# Mutating a minibinder against a Parachlamydiaceae chaperone

The target was a CesD/SycD/LcrH family type III secretion system chaperone from a Parachlamydiaceae bacterium.

Target sequence: MDVIENYEIKLDELKKHFDSNDWETLSKEPNGIQQMLGISDAALERFYTIGCKLLEERRWEDARDVFRFLTLLNPFVHNFWMGLGIGEQTSGNYEQAGIAYVMGEATDPDDPVVHANAYQCYLALGDTVLAERSFKRALKSCERCGNEELRENLINYKANMAK

Starting binder: DKKRLAILLVAIILFDPDSEEAKRAAKKLMRVLKENEGDDEDALDGITEAFYRFYGDDDDDDEFRRFLRR

Predicted complex (target, then binder):
Amino acid sequence: MDVIENYEIKLDELKKHFDSNDWETLSKEPNGIQQMLGISDAALERFYTIGCKLLEERRWEDARDVFRFLTLLNPFVHNFWMGLGIGEQTSGNYEQAGIAYVMGEATDPDDPVVHANAYQCYLALGDTVLAERSFKRALKSCERCGNEELRENLINYKANMAK
Amino acid sequence: DKKRLAILLVAIILFDPDSEEAKRAAKKLMRVLKENEGDDEDALDGITEAFYRFYGDDDDDDEFRRFLRR
């Protein structure tokens, strides 16, 4: 009934499995670690909701820790990487945020928001080559999904940075 | 599959970056990425660029040394 109780117990179990070093076998399933720990999809959804609430409360480090766990349980869920990226970016950890958004791009390349966030991270890091790539991907994704507001915001943001 | 393994390894590294598991995962990830140079998949290219940009060839970066064993 109370699936949150397993979170702390599962961390101890997770450490035991890291010592086994069979990551190739775990990678055969998208949610291999989730399955290994016996964490239900309902529990995963509840952990995600908690992570999102922590972001809303501006508890960046706690949100980051929850999303680090979620991405480990299933690294193919786009929104887990987005949550991790937001937690790291808002804490000023642009390198870690950029890596999380790269993983977000890999898990849903059609989401213009992940490309826009990666763009901002690469700008903050001074990487104009990767920033330009992410900008173009964000515009292309906006056109495909019809997100005119984000497209205009990105164009204006870039134009203001040129000054 | 190589993409899945690379993605899992990144998750392991970011989960606890100072751990011995993260160091081993980083070494494994570097091998996977090197063995697949020329297999130009966008996801692997992005991982390669981000990882090398921030953790790879920085000889004086103490964070880099924490992820790698020699």
């Amino acid at each position: 009934m109370d699936v949150i109780e397993n979170y702390e117990i599962k961390l101890d179990e997770l450490k035991k499995h890291f010592d086994s070093n069979d990551w190739e076998t775990l990678s055969k399933e998208p949610n291999g670690i989730q399955q290994m720990l016996g964490i239900s999809d309902a529990a995963l959804e509840r952990f995600y909701t908690i992570g999102c609430k922590l972001l809303e409360e501006r508890r960046w480090e706690d949100a980051r820790d929850v999303f680090r766990f979620l991405t480990l349980l299933n690294p193919f869920v786009h929104n887990f990487w987005m949550g991790l990226g937001i937690g790291e970016q808002t804490s000023g950890n642009y390198e870690q945020a950029g890596i999380a958004y790269v993983m977000g791009e890999a898990t849903d390349p059609d989401d213009p928001v992940v490309h826009a966030n990666a763009y901002q991270c690469y700008l903050a890091l001074g990487d104009t080559v990767l920033a330009e790539r992410s900008f173009k991907r964000a515009l292309k994704s906006c056109e495909r999904c019809g997100n005119e507001e984000l497209r205009e915001n990105l164009i204006n943001y870039k134009a203001n940075m040129a000054k | 599959d190589k993409k899945r393994l690379a993605i899992l390894l990144v998750a392991i590294i970011l989960f606890d970056p100072d751990s011995e598991e993260a160091k081993r995962a980083a070494k494994k990830l570097m091998r996977v990425l090197k063995e697949n140079e020329g297999d130009d998949e966008d996801a692997l290219d992005g991982i390669t660029e981000a990882f090398y940009r921030f953790y790879g060839d920085d000889d004086d970066d103490d964070e880099f040394r924490r992820f790698l064993r020699r």

All structures and outcomes described here were predicted by computation, and none was measured experimentally.

## Design 1: Phe15→Tyr/Glu21→Ile/Asp45→Thr

In the starting binder, Phe15 of helix 1 lay against target Leu11, Arg68, Phe69 and Leu72. Glu21 of helix 2 touched target Phe18 near the like-charged Asp19, while Asp45 of helix 3 had no lasting partner.

Predicted binding was stronger, and this design became the incumbent, the basis for further mutations. Tyr15 kept the old contacts and added packing and a backbone hydrogen bond to target Ile9. Ile21 lay against target Leu11, Lys15 and Phe18, and Thr45 only grazed target Arg133. Exchanging charge repulsion for nonpolar packing may have helped, although no mutation was tested alone.

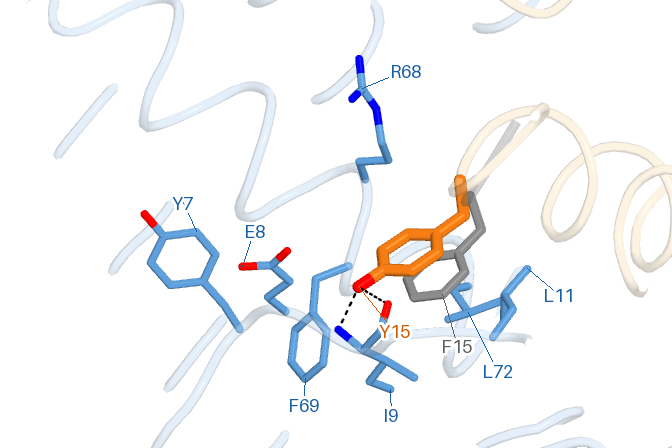
Phe15→Tyr near target Ile9, Leu11, Arg68, Phe69 and Leu72, with the old side chain gray, the new one orange and target residues blue. Dashes in these pictures mark polar contacts in a single prediction; the discussion ignores those that don't recur across predictions.

## Design 2: Arg53→Lys

Arg53 of binder helix 3 formed a salt bridge with target Asp127, touched Leu130 and hydrogen-bonded to the Leu125 backbone. Predicted binding was essentially unchanged, so the incumbent stayed. Lysine lost the hydrogen bond but kept the salt bridge, suggesting that a positive charge sufficed.

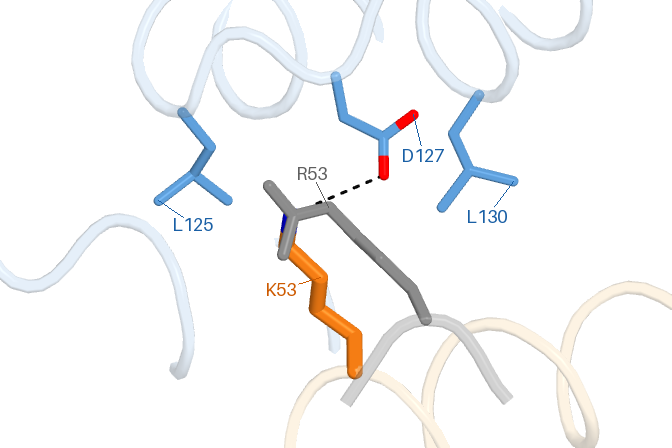
Arg53→Lys beside target Leu125, Asp127 and Leu130.

## Design 3: Glu20→Lys

Glu20 of binder helix 2 made a backbone hydrogen bond to target Asp12. Reversing its charge left predicted affinity about the same, and the mutation was dropped. Lys20 had no persistent contact, so that bond was apparently dispensable.

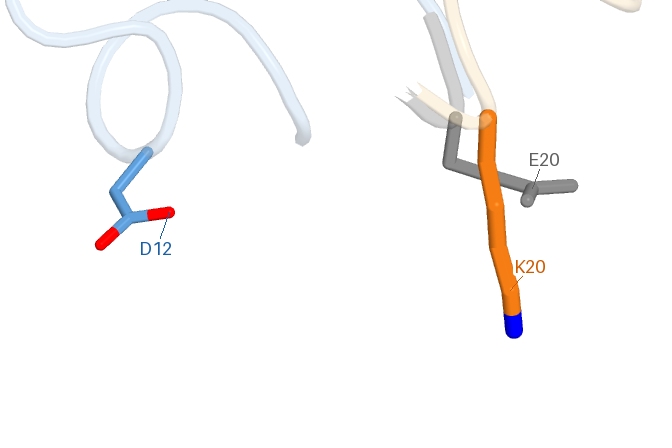
Glu20→Lys beside target Asp12.

## Design 4: Asp16→Leu/Ser19→Tyr

Both residues sat in the loop after binder helix 1, against target Leu11. Predicted binding was much weaker than the incumbent's. Leu16 only brushed target Phe18, Tyr19 found no steady partner, and binder Tyr15 lost its hold on target Ile9. The small polar residues may have shaped the loop and positioned its neighbors.

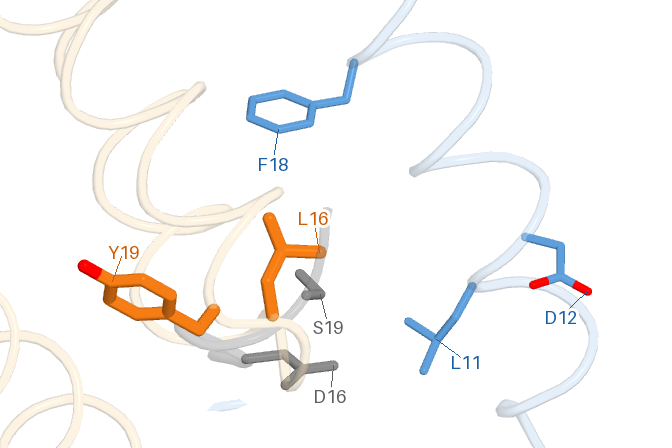
Asp16→Leu/Ser19→Tyr near target Leu11, Asp12 and Phe18.

## Design 5: Glu20→His/Glu49→Asp

Binder Glu20 had its backbone bond to target Asp12, while Glu49 of helix 3 touched target Leu130 and formed a salt bridge with Arg133. Predicted affinity decreased sharply, and the pair was discarded. The binder could not be placed reliably, so contacts offered no explanation. Aspartate may have been too short for the bridge, but histidine could also have been responsible.

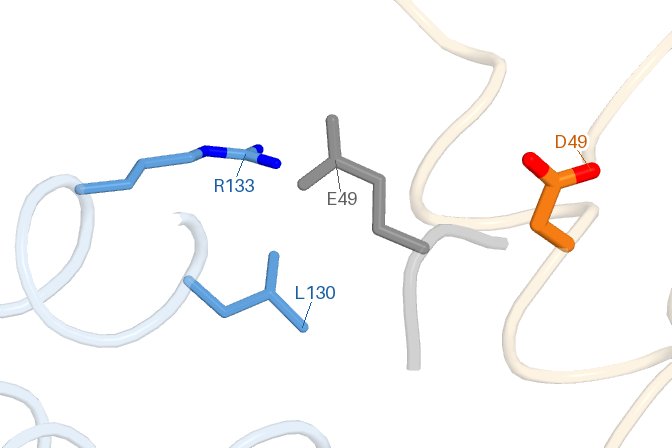
Glu49→Asp near target Leu130 and Arg133, with the variant superimposed on the earlier design's pose.

## Design 6: Leu5→Val/Ala43→Trp

Leu5 of binder helix 1 touched target Trp23, Glu24 and Ser27, and Ala43 of helix 3 touched target Ala106. Predicted binding improved, and both mutations entered the incumbent. Val5 no longer reached target Ser27, while Trp43 still met target Ala106. Binder Lys3, Ile7 and Asp42 gained contacts with target Ala106, Met103 and Arg137, respectively. The binder may have settled more closely onto this patch, through either mutation or both.

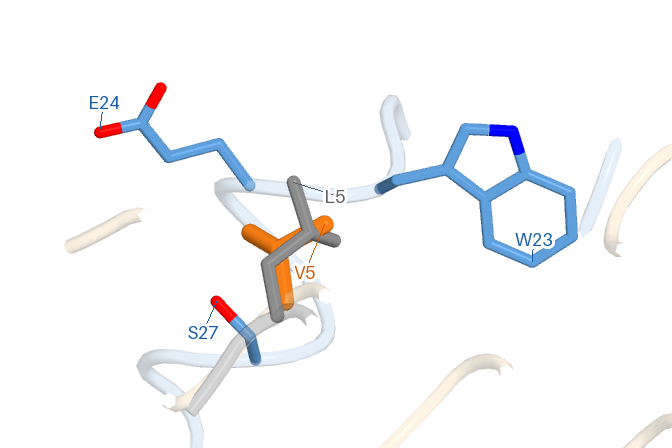
Leu5→Val beside target Trp23, Glu24 and Ser27.

## Design 7: Val10→Met

Val10 of binder helix 1 rested on target Met103. With this single mutation, predicted affinity increased, giving a new incumbent. Met10 kept the same partner, binder Arg4 regained a hydrogen bond to the target Glu29 backbone, and binder Arg53 gained a salt bridge with target Glu95. The longer, flexible side chain probably fitted this nonpolar surface better than branched valine.

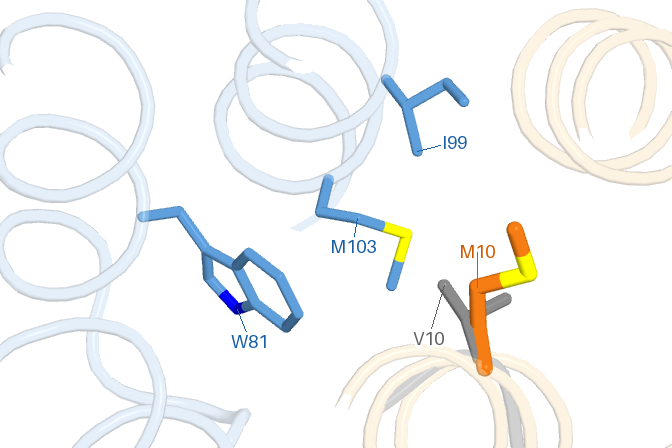
Val10→Met among target Trp81, Ile99 and Met103.

## Design 8: Val5→Leu/Leu8→Phe/Phe54→Lys

In binder helix 1, Val5 touched target Glu24, and Leu8 touched target Leu26, Ser27 and Ile33. Phe54 of helix 3 lay on target Ile99. Predicted binding hardly moved, and the incumbent remained. Leu5 and Phe8 both reached target Trp23, whereas Lys54 scarcely met Ile99. Gains and losses in packing may have canceled, or each may have been small.

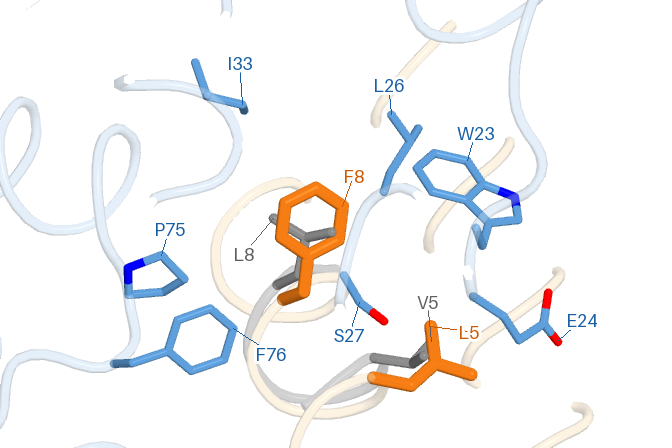
Val5→Leu/Leu8→Phe near target Trp23, Glu24, Leu26, Ser27 and Ile33.

## Design 9: Val5→Leu/Leu8→Phe/Lys28→Glu

The same helix 1 mutations accompanied a charge reversal at Lys28 of binder helix 2, which touched target Trp23 and formed a salt bridge with Glu24. Predicted binding was about level with the incumbent's, so none was kept. The extra packing returned, and Glu28 stayed on target Trp23 without the bridge, which therefore seemed nonessential.

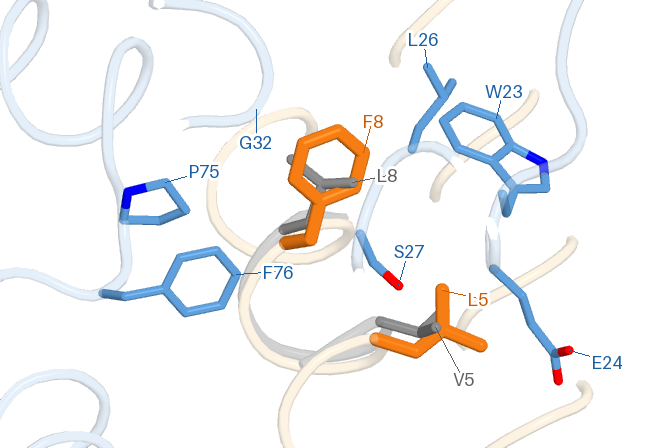
Val5→Leu/Leu8→Phe near target Trp23, Glu24, Leu26 and Ser27.

## Design 10: Lys3→Leu/Leu8→Phe

Lys3 of binder helix 1 touched target Ala106 and hydrogen-bonded to its backbone, while Leu8 lay against target Leu26, Ser27 and Ile33. Predicted binding was reduced, and the incumbent stood. Phe8 again reached target Trp23, but Leu3 lost the hydrogen bond and most of its packing. That loss was the likelier cause, although Phe8 had previously been tolerated only alongside Leu5.

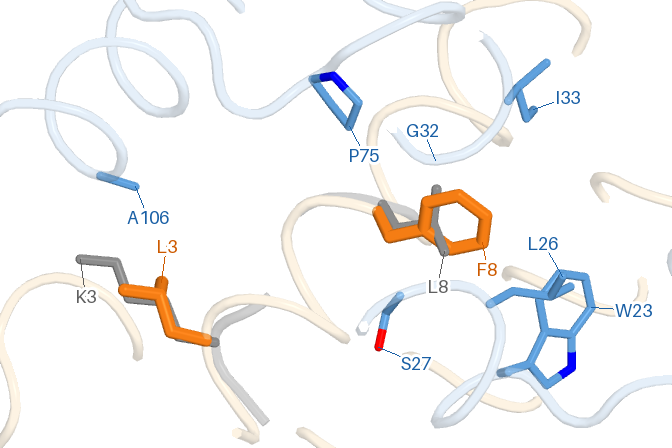
Lys3→Leu/Leu8→Phe with target Trp23, Leu26, Ser27, Ile33 and Ala106.

## Design 11: Leu44→Phe

Leu44 of binder helix 3 made no lasting target contact. No appreciable change in predicted affinity followed, and leucine was retained. Phe44 also stayed out of the interface, which probably explained the tolerance.

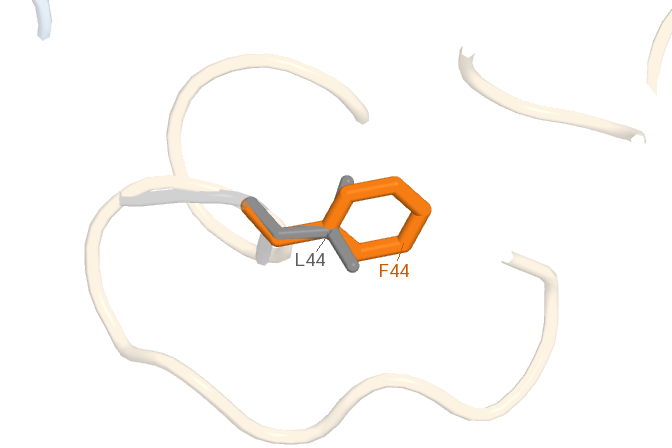
Leu44→Phe, with no target residue near enough to draw.

## Design 12: Lys28→Glu/Asp42→Glu/Phe54→Lys

Binder Lys28 and Asp42 formed salt bridges with target Glu24 and Arg137, respectively, and binder Phe54 touched target Ile99. Predicted binding was effectively unchanged, as was the incumbent. Glu42 preserved its bridge, Glu28 did not, and Lys54 only skimmed Ile99. This suggested that positions 28 and 54 contributed little.

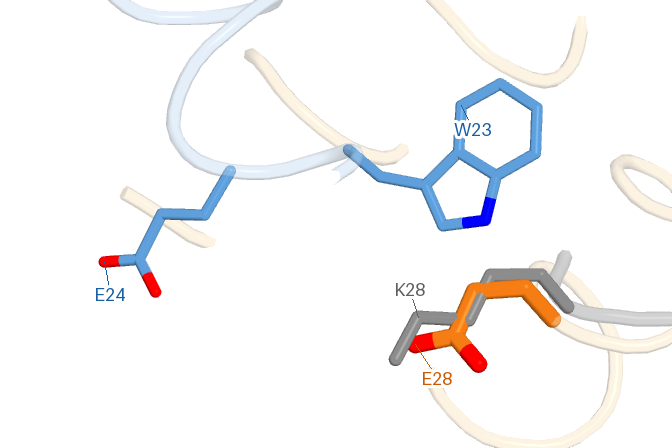
Lys28→Glu beside target Trp23 and Glu24.

## Design 13: Arg4→Gln/Ala25→Arg/Asp42→Asn

Arg4 of binder helix 1 lay on target Phe76 and hydrogen-bonded to the backbone of Ser27 and Glu29. Ala25 of helix 2 touched target Trp23, and binder Asp42 paired with target Arg137. Predicted binding was far weaker, and the design was rejected. No dependable bound structure emerged to show why. Lost hydrogen bonds, crowding at Trp23 and a neutralized salt bridge were all plausible causes.

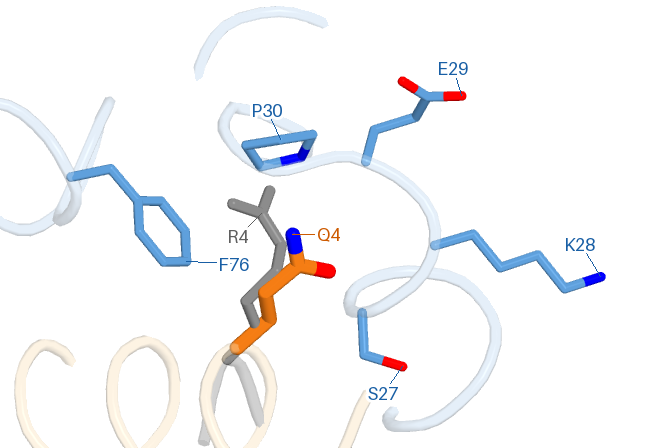
Arg4→Gln near target Ser27, Glu29 and Phe76.

## Design 14: Val5→Leu/Arg24→Lys/Leu68→Arg

Binder Val5 touched target Glu24, and Leu68 of helix 4 had no stable partner. Arg24 of helix 2 formed a salt bridge with target Asp19 and a hydrogen bond to the Phe18 backbone. Predicted affinity stayed close to the incumbent's, and nothing was adopted. Lys24 lost both interactions, but Arg68 paired with target Glu95 and Leu5 packed more broadly, possibly compensating.

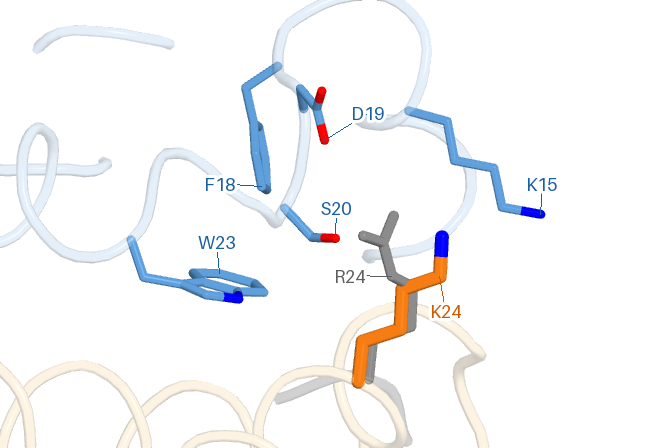
Arg24→Lys near target Phe18, Asp19 and Trp23.

## Design 15: Arg70→Lys

Arg70, at the binder's C terminus, had no regular target contact. Predicted binding was much the same, and arginine stayed. Lys70 likewise found no partner, consistent with a conservative exchange outside the interface.

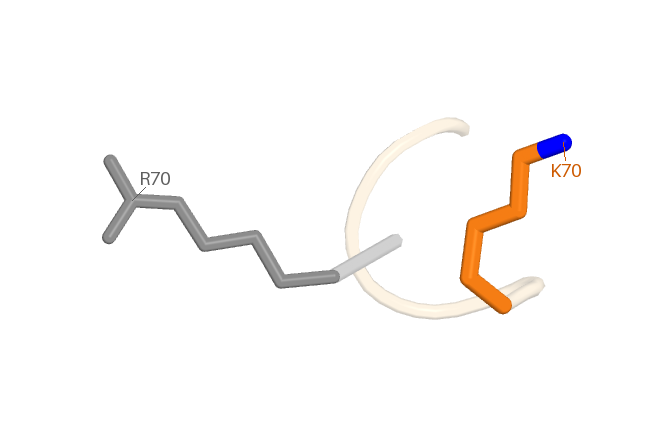
Arg70→Lys, with the old binder superimposed on the new pose and no target residue near enough to draw.

## Design 16: Lys3→Ile/Leu9→Gly/Asp16→Val

Binder Lys3, Leu9 and Asp16 touched target Ala106, Trp23 and Leu11, respectively. A large decrease in predicted affinity left the incumbent in place. Ile3 lost the hydrogen bond to Ala106, Gly9 hardly reached Trp23, and Val16 shifted to target Phe18. Glycine may also have destabilized helix 1. The causes could not be separated, but nonpolar residues at positions 3 and 16 had accompanied earlier declines too.

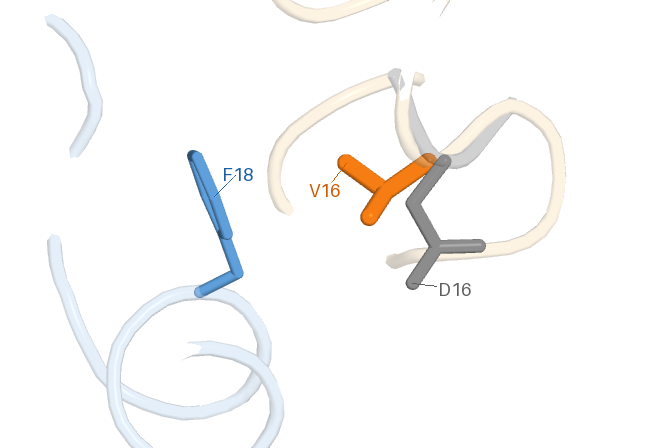
Asp16→Val beside target Phe18, with the old binder superimposed on the new pose.

## Design 17: Tyr15→Met/Ile21→Phe/Arg53→Asn

Binder Tyr15 touched target Ile9, Arg68, Phe69 and Leu72, and binder Ile21 touched target Leu11, Lys15 and Phe18. Arg53 paired with target Glu95 and Asp127. Predicted binding was weaker, and the mutations were set aside. Met15 lost target Ile9 and Phe69, Phe21 traded target Leu11 for Trp23, and Asn53 lost both salt bridges. Reduced packing and lost charge pairing may each have contributed.

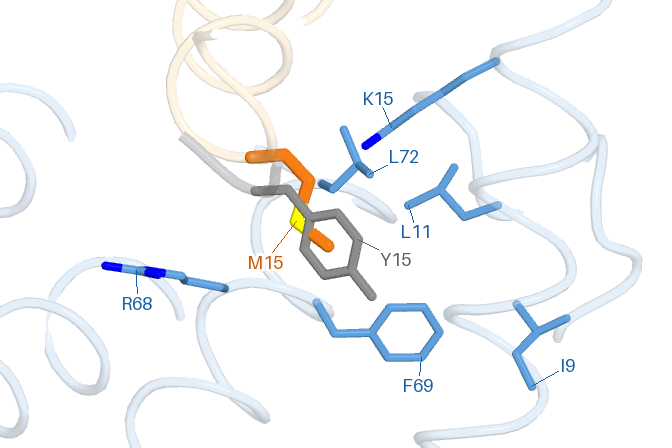
Tyr15→Met near target Ile9, Arg68, Phe69 and Leu72.

## The resulting binder

Design 7 was the best overall, with much stronger predicted binding than the start. It carried Leu5→Val/Val10→Met/Phe15→Tyr/Glu21→Ile/Ala43→Trp/Asp45→Thr.

Final sequence: DKKRVAILLMAIILYDPDSEIAKRAAKKLMRVLKENEGDDEDWLTGITEAFYRFYGDDDDDDEFRRFLRR

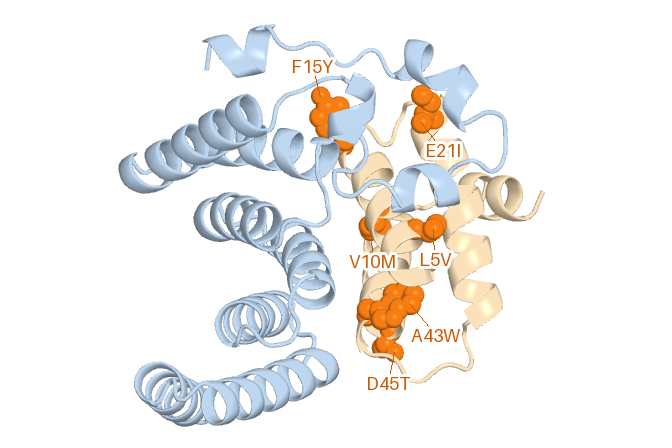
The final complex, with the target pale blue, the binder pale orange and side chains that differ from the start as orange spheres.

## What the target favored

The predictions favored a nonpolar face on binder helix 1, with Ile7, Leu8, Leu9, Ala11, Ile12 and Leu14 covering a target surface that included Trp23, Ile33, Pro75, Trp81 and Ile99. Methionine at position 10, against target Met103, was the only individually demonstrated gain. Tyr15 with Ile21 and Thr45, and Val5 with Trp43, were favored as groups.

Around this core, the preferred designs kept binder Lys3 and Arg4 as hydrogen-bond donors to the target backbone, and small polar residues at loop positions 16 and 19. Acidic residues at 42 and 49 faced target Arg137 and Arg133, and a basic residue at 53 faced target Asp127. Binder positions 28, 44, 54 and 70 tolerated the substitutions tried.

The changes to avoid, all inferred from combined mutations, were nonpolar residues at 3 or 16, glycine at 9, bulk at 19 or 25, loss of the ring at 15, a shorter acid at 49, and loss of charge at 4, 42 or 53.